# A minibinder at strand M106–V113 of a merR-type domain protein from *Oceanibaculum indicum*

The target is the HTH merR-type domain-containing protein of *Oceanibaculum indicum*; the sequence shown may be one domain of it.

Target sequence: MAERLNYSGDPTELQKIMRQIRHWTLSDLLHTQGRKHTGTGVSRRYRHFELQKAAILRELSHYGLQIGQFEALDKWLESIGGSARWKAAEEGTRMVFIQLSWGDQMVGFNITVDAPMVASIGLDGSYMHEYDDGTVKEHKGVGVFYSSVVVNLTRLLHRLGTE

Starting binder, a 64-residue minibinder: MDYKAIIETYDGRIFEAETKEEFKRILRQLEKDGIGVKSINIDDPDQNSLFVLAKPGADLSYFL

This is the structural model for those sequences.
């Protein structure tokens, strides 16, 4: 796993990657190959998905994210792994993006096709909303998120290669 | 191909919606009842898939 993530081939970087993988494994964000074998095809596919997760976690580690943020991310990644959008990224048929976003009250994760979701970071502060009962109210600070990290999933998975 | 939304509350309840109207109705009722929403997961086939973790007391009017 670590060697496949060392795109530069730098031995110093390889050791850093190995420490990251050990930390994520001990934190239950990655699962080792030897824990559950039910068949060659199933075991091999599950192993490849762990490599894909590790690649994503490594890209996000450049931003200094905390382990608690990765726990929510991992749960979400497992829910979208093998989805049609994820498969399109693996096949390279569409440009697929993963986005993590932060606001005062919320953290968001999304997967998009063709373009990242940028509208949720709009911060002019207000809009008028009409409720079902006909009430109209101004909502200030409507941009839910102030910042995002965007990962081009299709390009990331291409760099890893297919199995 | 179909819209799906899942709401998890801080008290551990799970609500599912198959339409935007049903999702908004559930969310409004939870706000009216003062029940804290922990997470929202939306899979809209015409739009993006979105998962949100919300703090207690978060303003969820963006989703209405």

Every structure and binding effect described here is computed from structure-based predictions; none has been measured.

The binding site centers on target strand residues M106 to V113. Beside them lie W76, I80 and R85 on helices, the loop residues G103, D104 and Q105, and a patch formed by V144 and F145. The starting binder lays its strand 4 along the target strand, where S49, F51 and L53 form backbone hydrogen bonds with I111, F109 and V107. F51 also packs on W76 and F109, D43 forms a salt bridge with R85, and K55 reaches the loop at D104 and Q105.

## N48A, E8Q, K55Q and L64I

In the starting design, N48 on strand 4 packs on T112. K55, in the loop after that strand, hydrogen-bonds to the backbone of D104, pairs with Q105 through its backbone and packs on Q105. E8 and L64 have no steady target contact. The modelled classification of this variant is affinity-neutral, so the starting design remains the reference. A48 still packs on T112. Q55 keeps its Q105 contacts but loses the link to D104, while Y62 gains a hydrogen bond to the backbone of S120. These small losses and gains may offset one another.

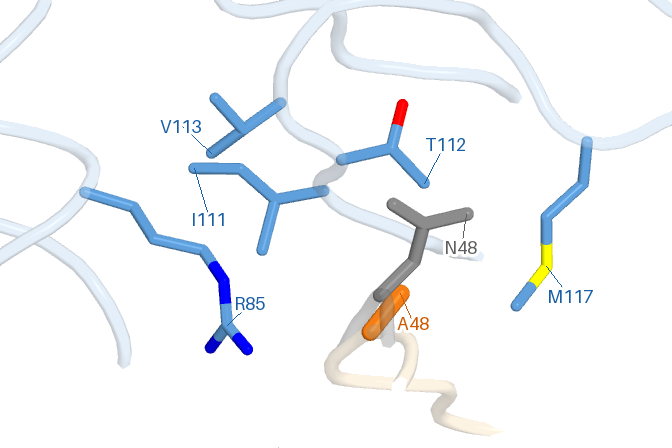
Close-up of N48A near target residues R85, I111 and T112, with the old side chain gray, the new one orange and the target blue. Dashes in these pictures mark polar contacts in a single prediction; the text follows the consensus of the predictions, so the two can differ.

## D43N, A54V, K55P and Y62R

D43, on strand 3, holds the salt bridge with R85. Loop residue A54 lies at the edge of Q105 and M106, K55 contacts D104 and Q105, and Y62 packs on V144. Predicted affinity for the target after these substitutions is greatly reduced, and the best design so far is unchanged. The model gives no reliable pose from which to read new contacts. One likely factor is that N43 lacks the negative charge that pairs with R85.

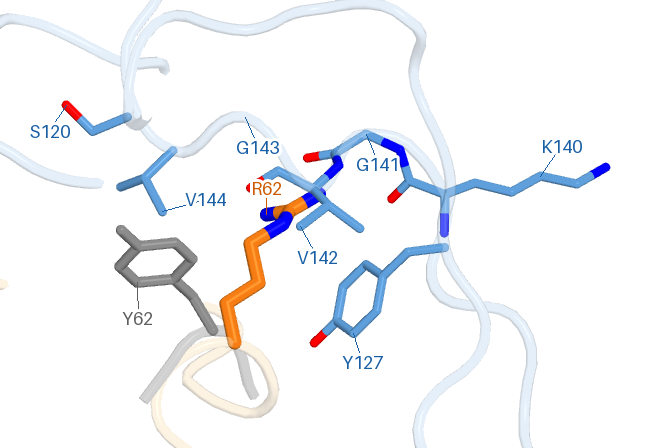
Close-up of Y62R, laid onto the earlier design's pose, near target residues S120, V142 and V144.

## F51E, K55L, D59E and L64V

F51 packs on W76 and F109 and pairs with F109 through its backbone. K55 holds D104 and Q105, D59 makes a backbone hydrogen bond to Q105, and L64 touches nothing steadily. Set against the best design so far, this variant is predicted to be a far weaker binder, and it is not carried forward. No dependable pose shows where the new side chains go. E51 probably suits the site poorly, since it puts a charge where an aromatic ring met W76 and F109.

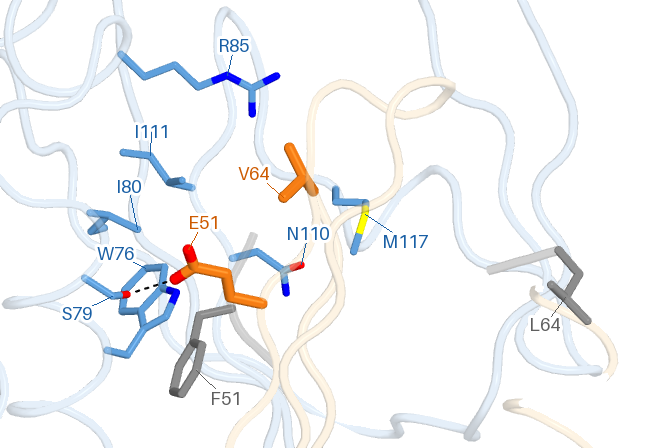
Close-up of F51E and L64V near target residues W76, I80 and I111.

## N48V, E8P, R28I and K55H

N48 packs on T112 and K55 contacts the D104–Q105 loop. E8 on strand 1 and R28 on helix 1 have no steady contact. The prediction classifies the variant as affinity-reducing, and the starting design stays in place. Its pose is too uncertain to show which contacts survive. The substitution of K55 may cost the link to D104, but the effect cannot be assigned to any one position.

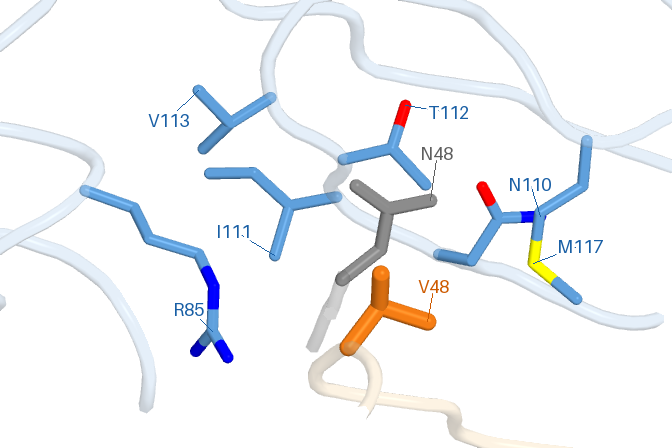
Close-up of N48V near target residues R85, I111 and T112.

## N48L, D46N, L53F and A54K

N48 packs on T112, L53 pairs with V107 through its backbone, A54 lies at the edge of Q105 and M106, and D46 has no steady contact. Predicted affinity for the target after these substitutions is improved, and all four are carried forward.

The pose shifts. L48 now packs on I80, R85 and I111 and pairs with I111. L50 takes over from F51 at W76 and F109, and F53 packs on M106. K54 hydrogen-bonds to the backbone of G103 and packs on D104, Q105 and M106. The larger nonpolar side chains probably suit this greasy surface, though the four substitutions are not separated.

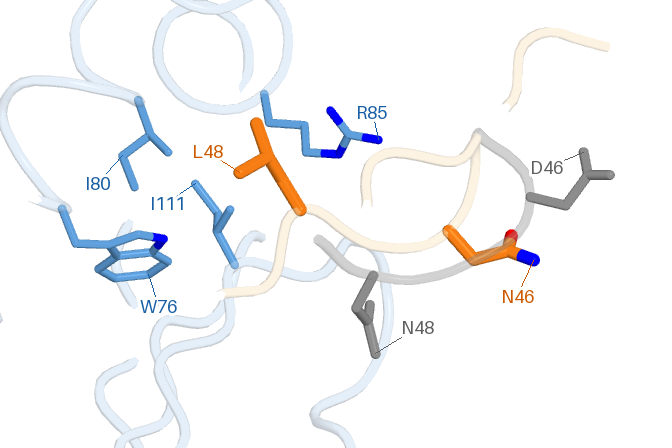
Close-up of N48L and D46N near target residues W76, I80, R85 and I111, with the old binder laid onto the new pose.

## S49L, Q47E, D44Q and E21Y

In the best design so far, S49 hydrogen-bonds to N110 and packs on it. D44 and Q47 each make a backbone hydrogen bond to R85, and E21 on helix 1 has no steady contact. This variant is predicted to be a far weaker binder than the best design so far, which stands. No trustworthy pose emerges. L49 cannot replace the side-chain hydrogen bond of S49 to N110, which may contribute to the loss.

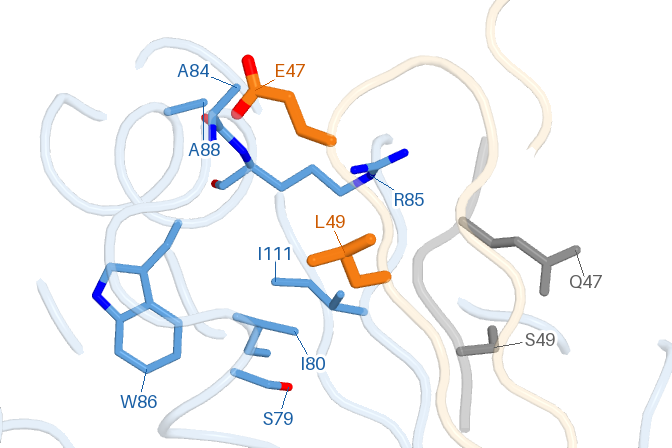
Close-up of S49L and Q47E, laid onto the earlier design's pose, near target residues I80, R85 and I111.

## L48I, L50Y, K54E and A58N

L48 packs on I80, R85 and I111, and L50 on W76 and F109. K54 contacts G103, D104, Q105 and M106, while A58 packs on Q105. The model classifies the variant as strongly affinity-reducing, and nothing is carried forward. I48 and Y50 keep the listed contacts of the leucines they replace. E54 retains only its backbone pairing with Q105, and N58 makes only marginal contact there. A negative charge at 54, close to D104, is a plausible liability.

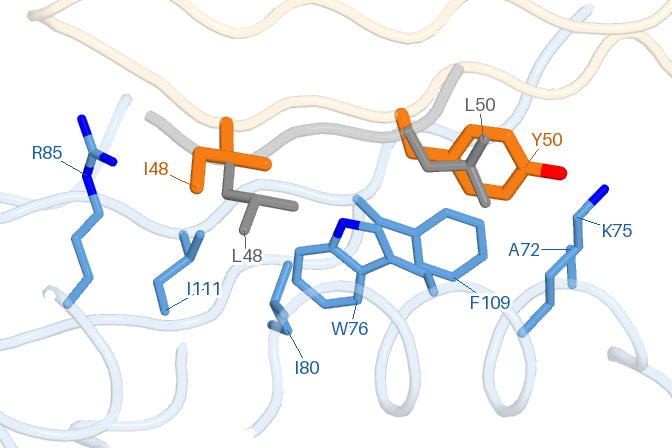
Close-up of L48I and L50Y near target residues W76, I80, F109 and I111.

## L48V, V52P, K54N and Y62I

L48 packs on I80, R85 and I111, V52 pairs with V107 through its backbone, K54 holds the G103–M106 stretch, and Y62 packs on S120 and V144. Predicted affinity after these substitutions is greatly reduced, and the best design so far remains. The new contacts cannot be read with confidence. Proline commonly disrupts strand pairing, so P52 is a likely contributor.

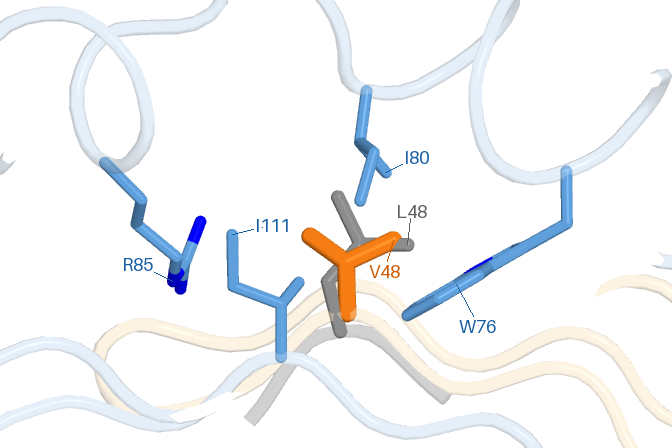
Close-up of L48V near target residues W76, I80, R85 and I111.

## F53R, A58I, D44Q and P45Y

F53 packs on M106 and A58 on Q105. D44 makes a backbone hydrogen bond to R85, and P45 only grazes R85. Compared with the best design so far, this variant is predicted to bind far more weakly, and it is set aside. Q44 and I58 keep their predecessors' contacts, and Y45 gains a hydrogen bond to R94. R53, however, has only slight contact with Q105 and M106, perhaps because its charge is a poor replacement for an aromatic ring beside M106.

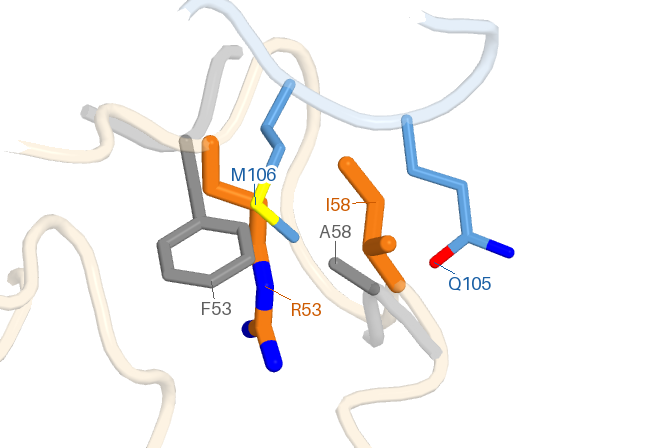
Close-up of F53R and A58I near target residues Q105 and M106.

## L50Q, F51N, E21R and L64F

L50 packs on W76 and F109 and pairs with F109, while F51 packs on M106 and F145. E21 and L64 lack steady contacts. The predicted classification is strongly affinity-reducing, and the reference design is kept. The pose is unreliable. Two polar side chains replace two nonpolar ones at the center of the strand, which probably weakens the packing.

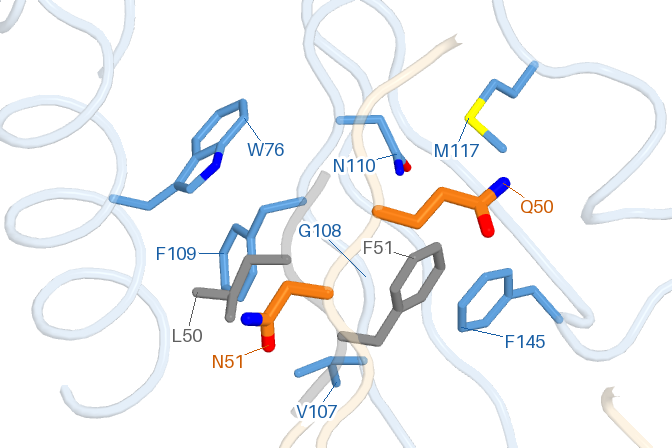
Close-up of L50Q and F51N, laid onto the earlier design's pose, near target residues W76, M117 and F145.

## K54E, V52W, K24R and L64I

K54 hydrogen-bonds to the backbone of G103 and packs on its neighbors. V52 pairs with V107, and K24 on helix 1 and L64 have no steady contact. Predicted affinity for the target after these substitutions is reduced, and none is kept. W52 keeps the V107 pairing and packs on A72, and I64 gains a backbone hydrogen bond to H129. E54 loses the link to G103 and its packing, which may outweigh those gains.

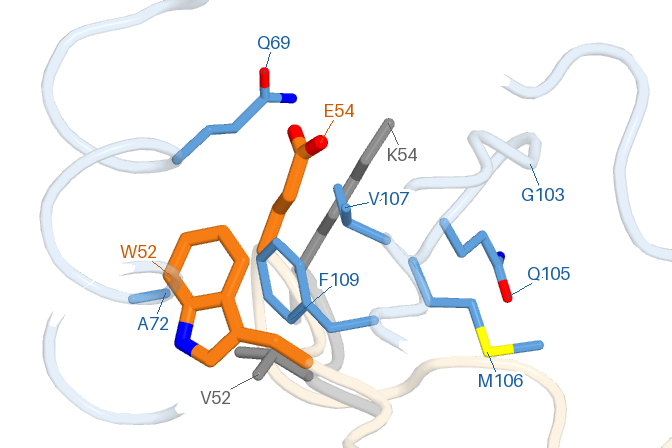
Close-up of K54E and V52W near target residues A72, G103, Q105 and V107.

## F51K, V52W, P45W and F53I

F51 packs on M106 and F145, F53 on M106, and V52 pairs with V107. P45 grazes R85. This variant is predicted to be a weaker binder than the best design so far, which is retained. K51 hydrogen-bonds to N110 and packs on G108 and F145, but no longer on M106. I53 makes only light contact with M106, and W52 packs on V107. Reduced nonpolar packing around M106 may explain part of the loss.

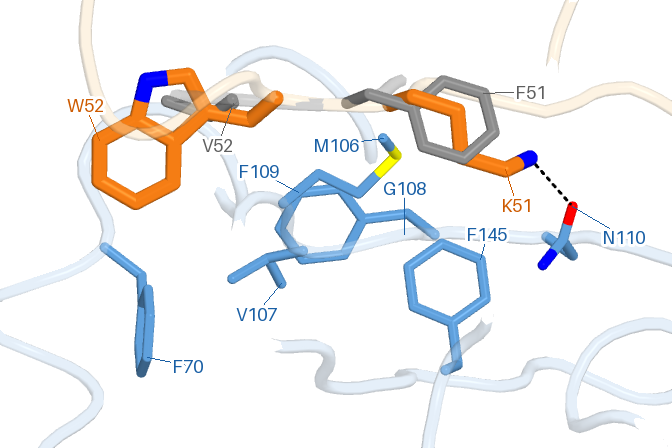
Close-up of F51K and V52W near target residues M106, V107, N110 and F145.

## L50I, S49T, D44G and F53L

L50 packs on W76 and F109, S49 hydrogen-bonds to N110, F53 packs on M106, and D44 makes its backbone hydrogen bond to R85. The modelled classification is affinity-reducing, so the four original residues stay. I50, L53 and G44 preserve the listed contacts, whereas T49 packs on N110 without the hydrogen bond. That missing bond may matter, but the contacts leave most of the result unexplained.

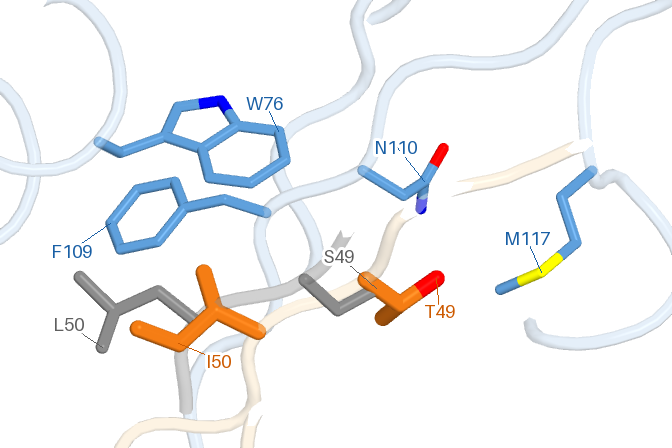
Close-up of L50I and S49T near target residues W76, F109 and N110.

## L48M, D43E, K24F and Y62H

L48 packs on I80, R85 and I111, D43 forms the salt bridge with R85, and Y62 packs on S120 and V144. K24 has no steady contact. Predicted affinity after these substitutions is greatly reduced, and the best design so far holds. E43 keeps the negative charge and M48 is still nonpolar, yet no reliable pose shows how they sit. The cause remains open.

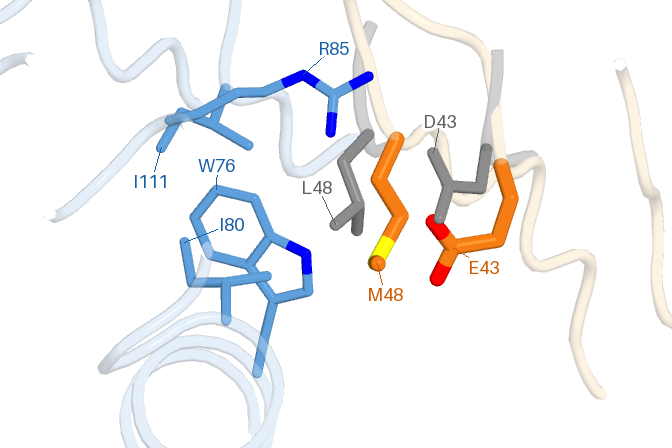
Close-up of L48M and D43E, laid onto the earlier design's pose, near target residues W76, I80, R85 and I111.

## D44T, Y3F, T19S and N41L

D44 touches R85 through a backbone hydrogen bond, while Y3, T19 and N41 have no steady target contact. Set against the best design so far, this variant is predicted to be a stronger binder, and all four substitutions are carried forward. T44 keeps the backbone bond to R85. Elsewhere, N46 packs on V113, Q47 on T112 and V52 on F109, while Q47 loses its backbone bond to R85. The added packing may help, but no single substitution can be credited.

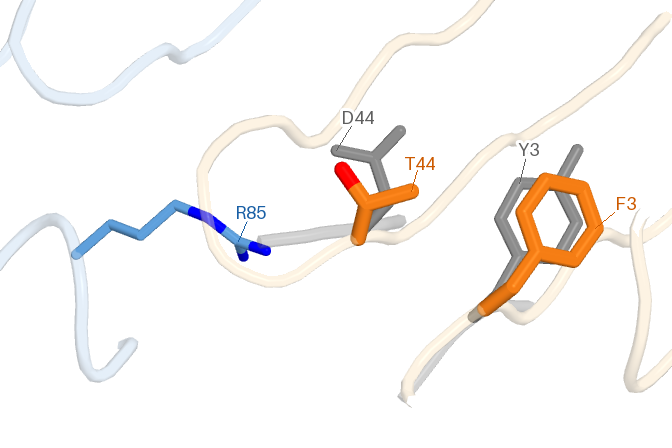
Close-up of D44T and Y3F, with target residue R85 drawn.

## L50M, S49G, E21L and G57V

L50 packs on W76 and F109, S49 hydrogen-bonds to N110, E21 only grazes D132, and G57 has no steady contact. The prediction classifies the variant as strongly affinity-reducing, and the best design so far is unchanged. M50 keeps the leucine's contacts. G49 has no side chain to bond with N110, although Q47 now does so. Packing of A58 on Q105 and N46 on V113 also disappears, so the loss may be spread across the interface.

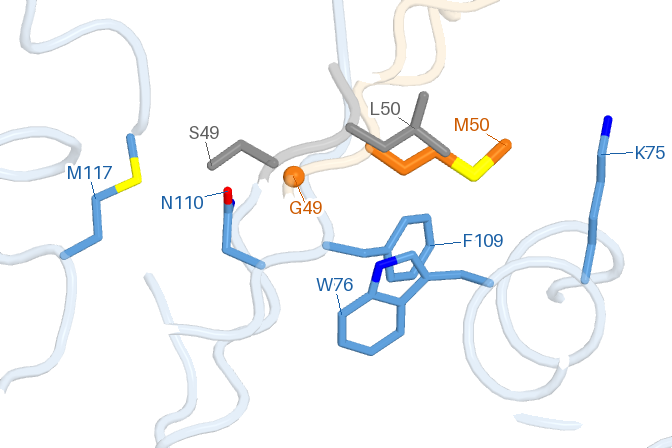
Close-up of L50M and S49G near target residues W76, F109 and N110.

## F51L, L50H, N46Q and L64F

F51 packs on M106 and F145, and L50 on W76 and F109. N46 pairs with V113 and packs on it, while L64 grazes Y131. Predicted affinity for the target after these substitutions is greatly reduced, and none is kept. L51 retains its predecessor's contacts. H50 no longer packs on F109, Q46 no longer packs on V113, and F63 leaves M106. The more polar H50 is probably less at home against F109.

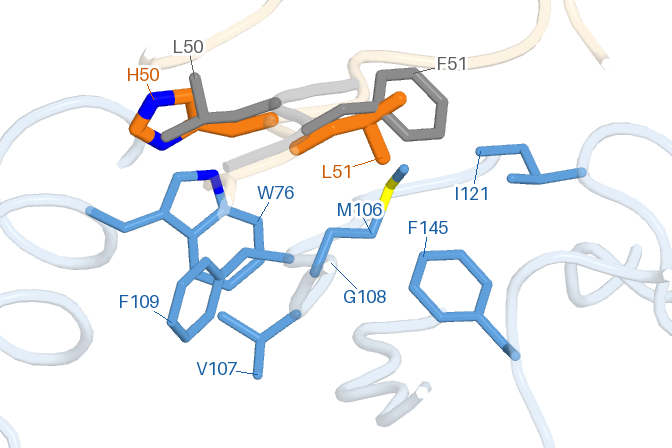
Close-up of F51L and L50H near target residues W76, M106, F109 and F145.

## M1S, K4Y, Y10E and R13E

These four residues, in the loops and strands near the start of the binder, have no steady target contact. This variant is predicted to be a stronger binder than the best design so far, and all four substitutions are carried forward. The new residues do not touch the target either, and K54 loses its packing on D104. The contacts therefore do not explain the gain; an indirect effect through the binder's own fold is possible.

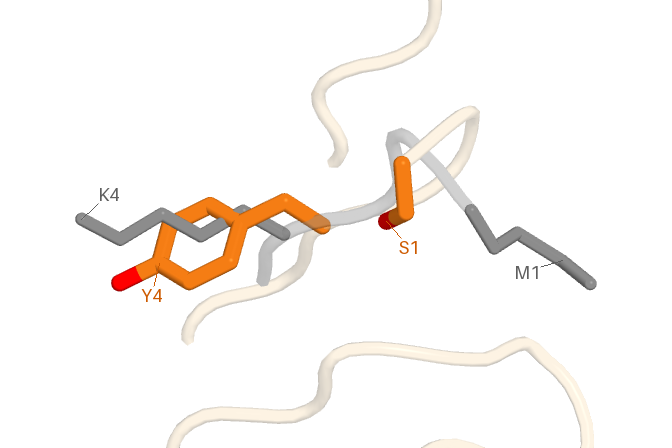
Close-up of M1S and K4Y, with no target residue close enough to be drawn.

## The overall best design

The variant carrying M1S, K4Y, Y10E and R13E is the overall best, with predicted affinity far above that of the starting design.

Final binder sequence: SDFYAIIETEDGEIFEAESKEEFKRILRQLEKDGIGVKSILIDTPNQLSLFVFKKPGADLSYFL

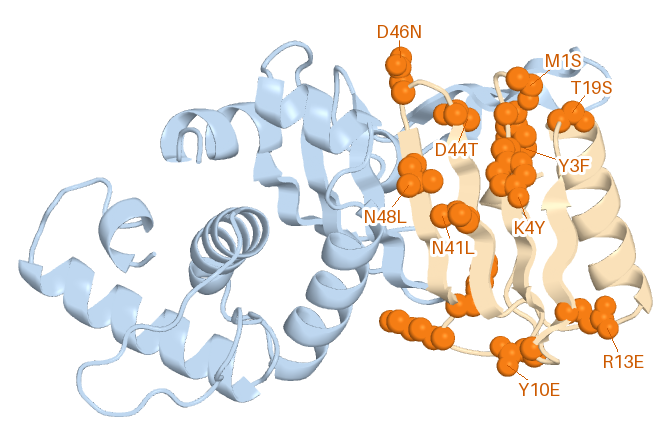
The whole final complex, with the target pale blue, the binder pale orange and the side chains that differ from the start shown as orange spheres.

## What this target wants from a binder

The predictions favor a strand that pairs with M106–V113 and presents nonpolar side chains to it. In the final model, L48 packs on W76 and I111, L50 on W76 and F109, F51 on M106, M117 and F145, and F53 on M106. Every replacement tried for these four residues once they were in place sits in a losing variant. That includes close relatives such as L48I, L50I and F51L, so size and shape may matter as well as greasiness, although other substitutions always came along.

Around this core, the predictions favor a small hydroxyl side chain at S49, which bonds to N110, and an acid at D43, paired with R85. K54 suits the G103–M106 loop, and both variants with E54 fare worse. In the final model K24 and R28 also form salt bridges with D132, which makes basic residues sensible there.

Charged or strongly polar side chains at positions 50, 51 and 53 are best avoided, as is proline at 52. Position 44 looks more tolerant, because it meets R85 through its backbone: T44 belongs to a winning variant, though Q44 and G44 appear in losing ones. Residues far from the target deserve attention too, since substitutions there accompany a predicted gain that the contacts cannot explain.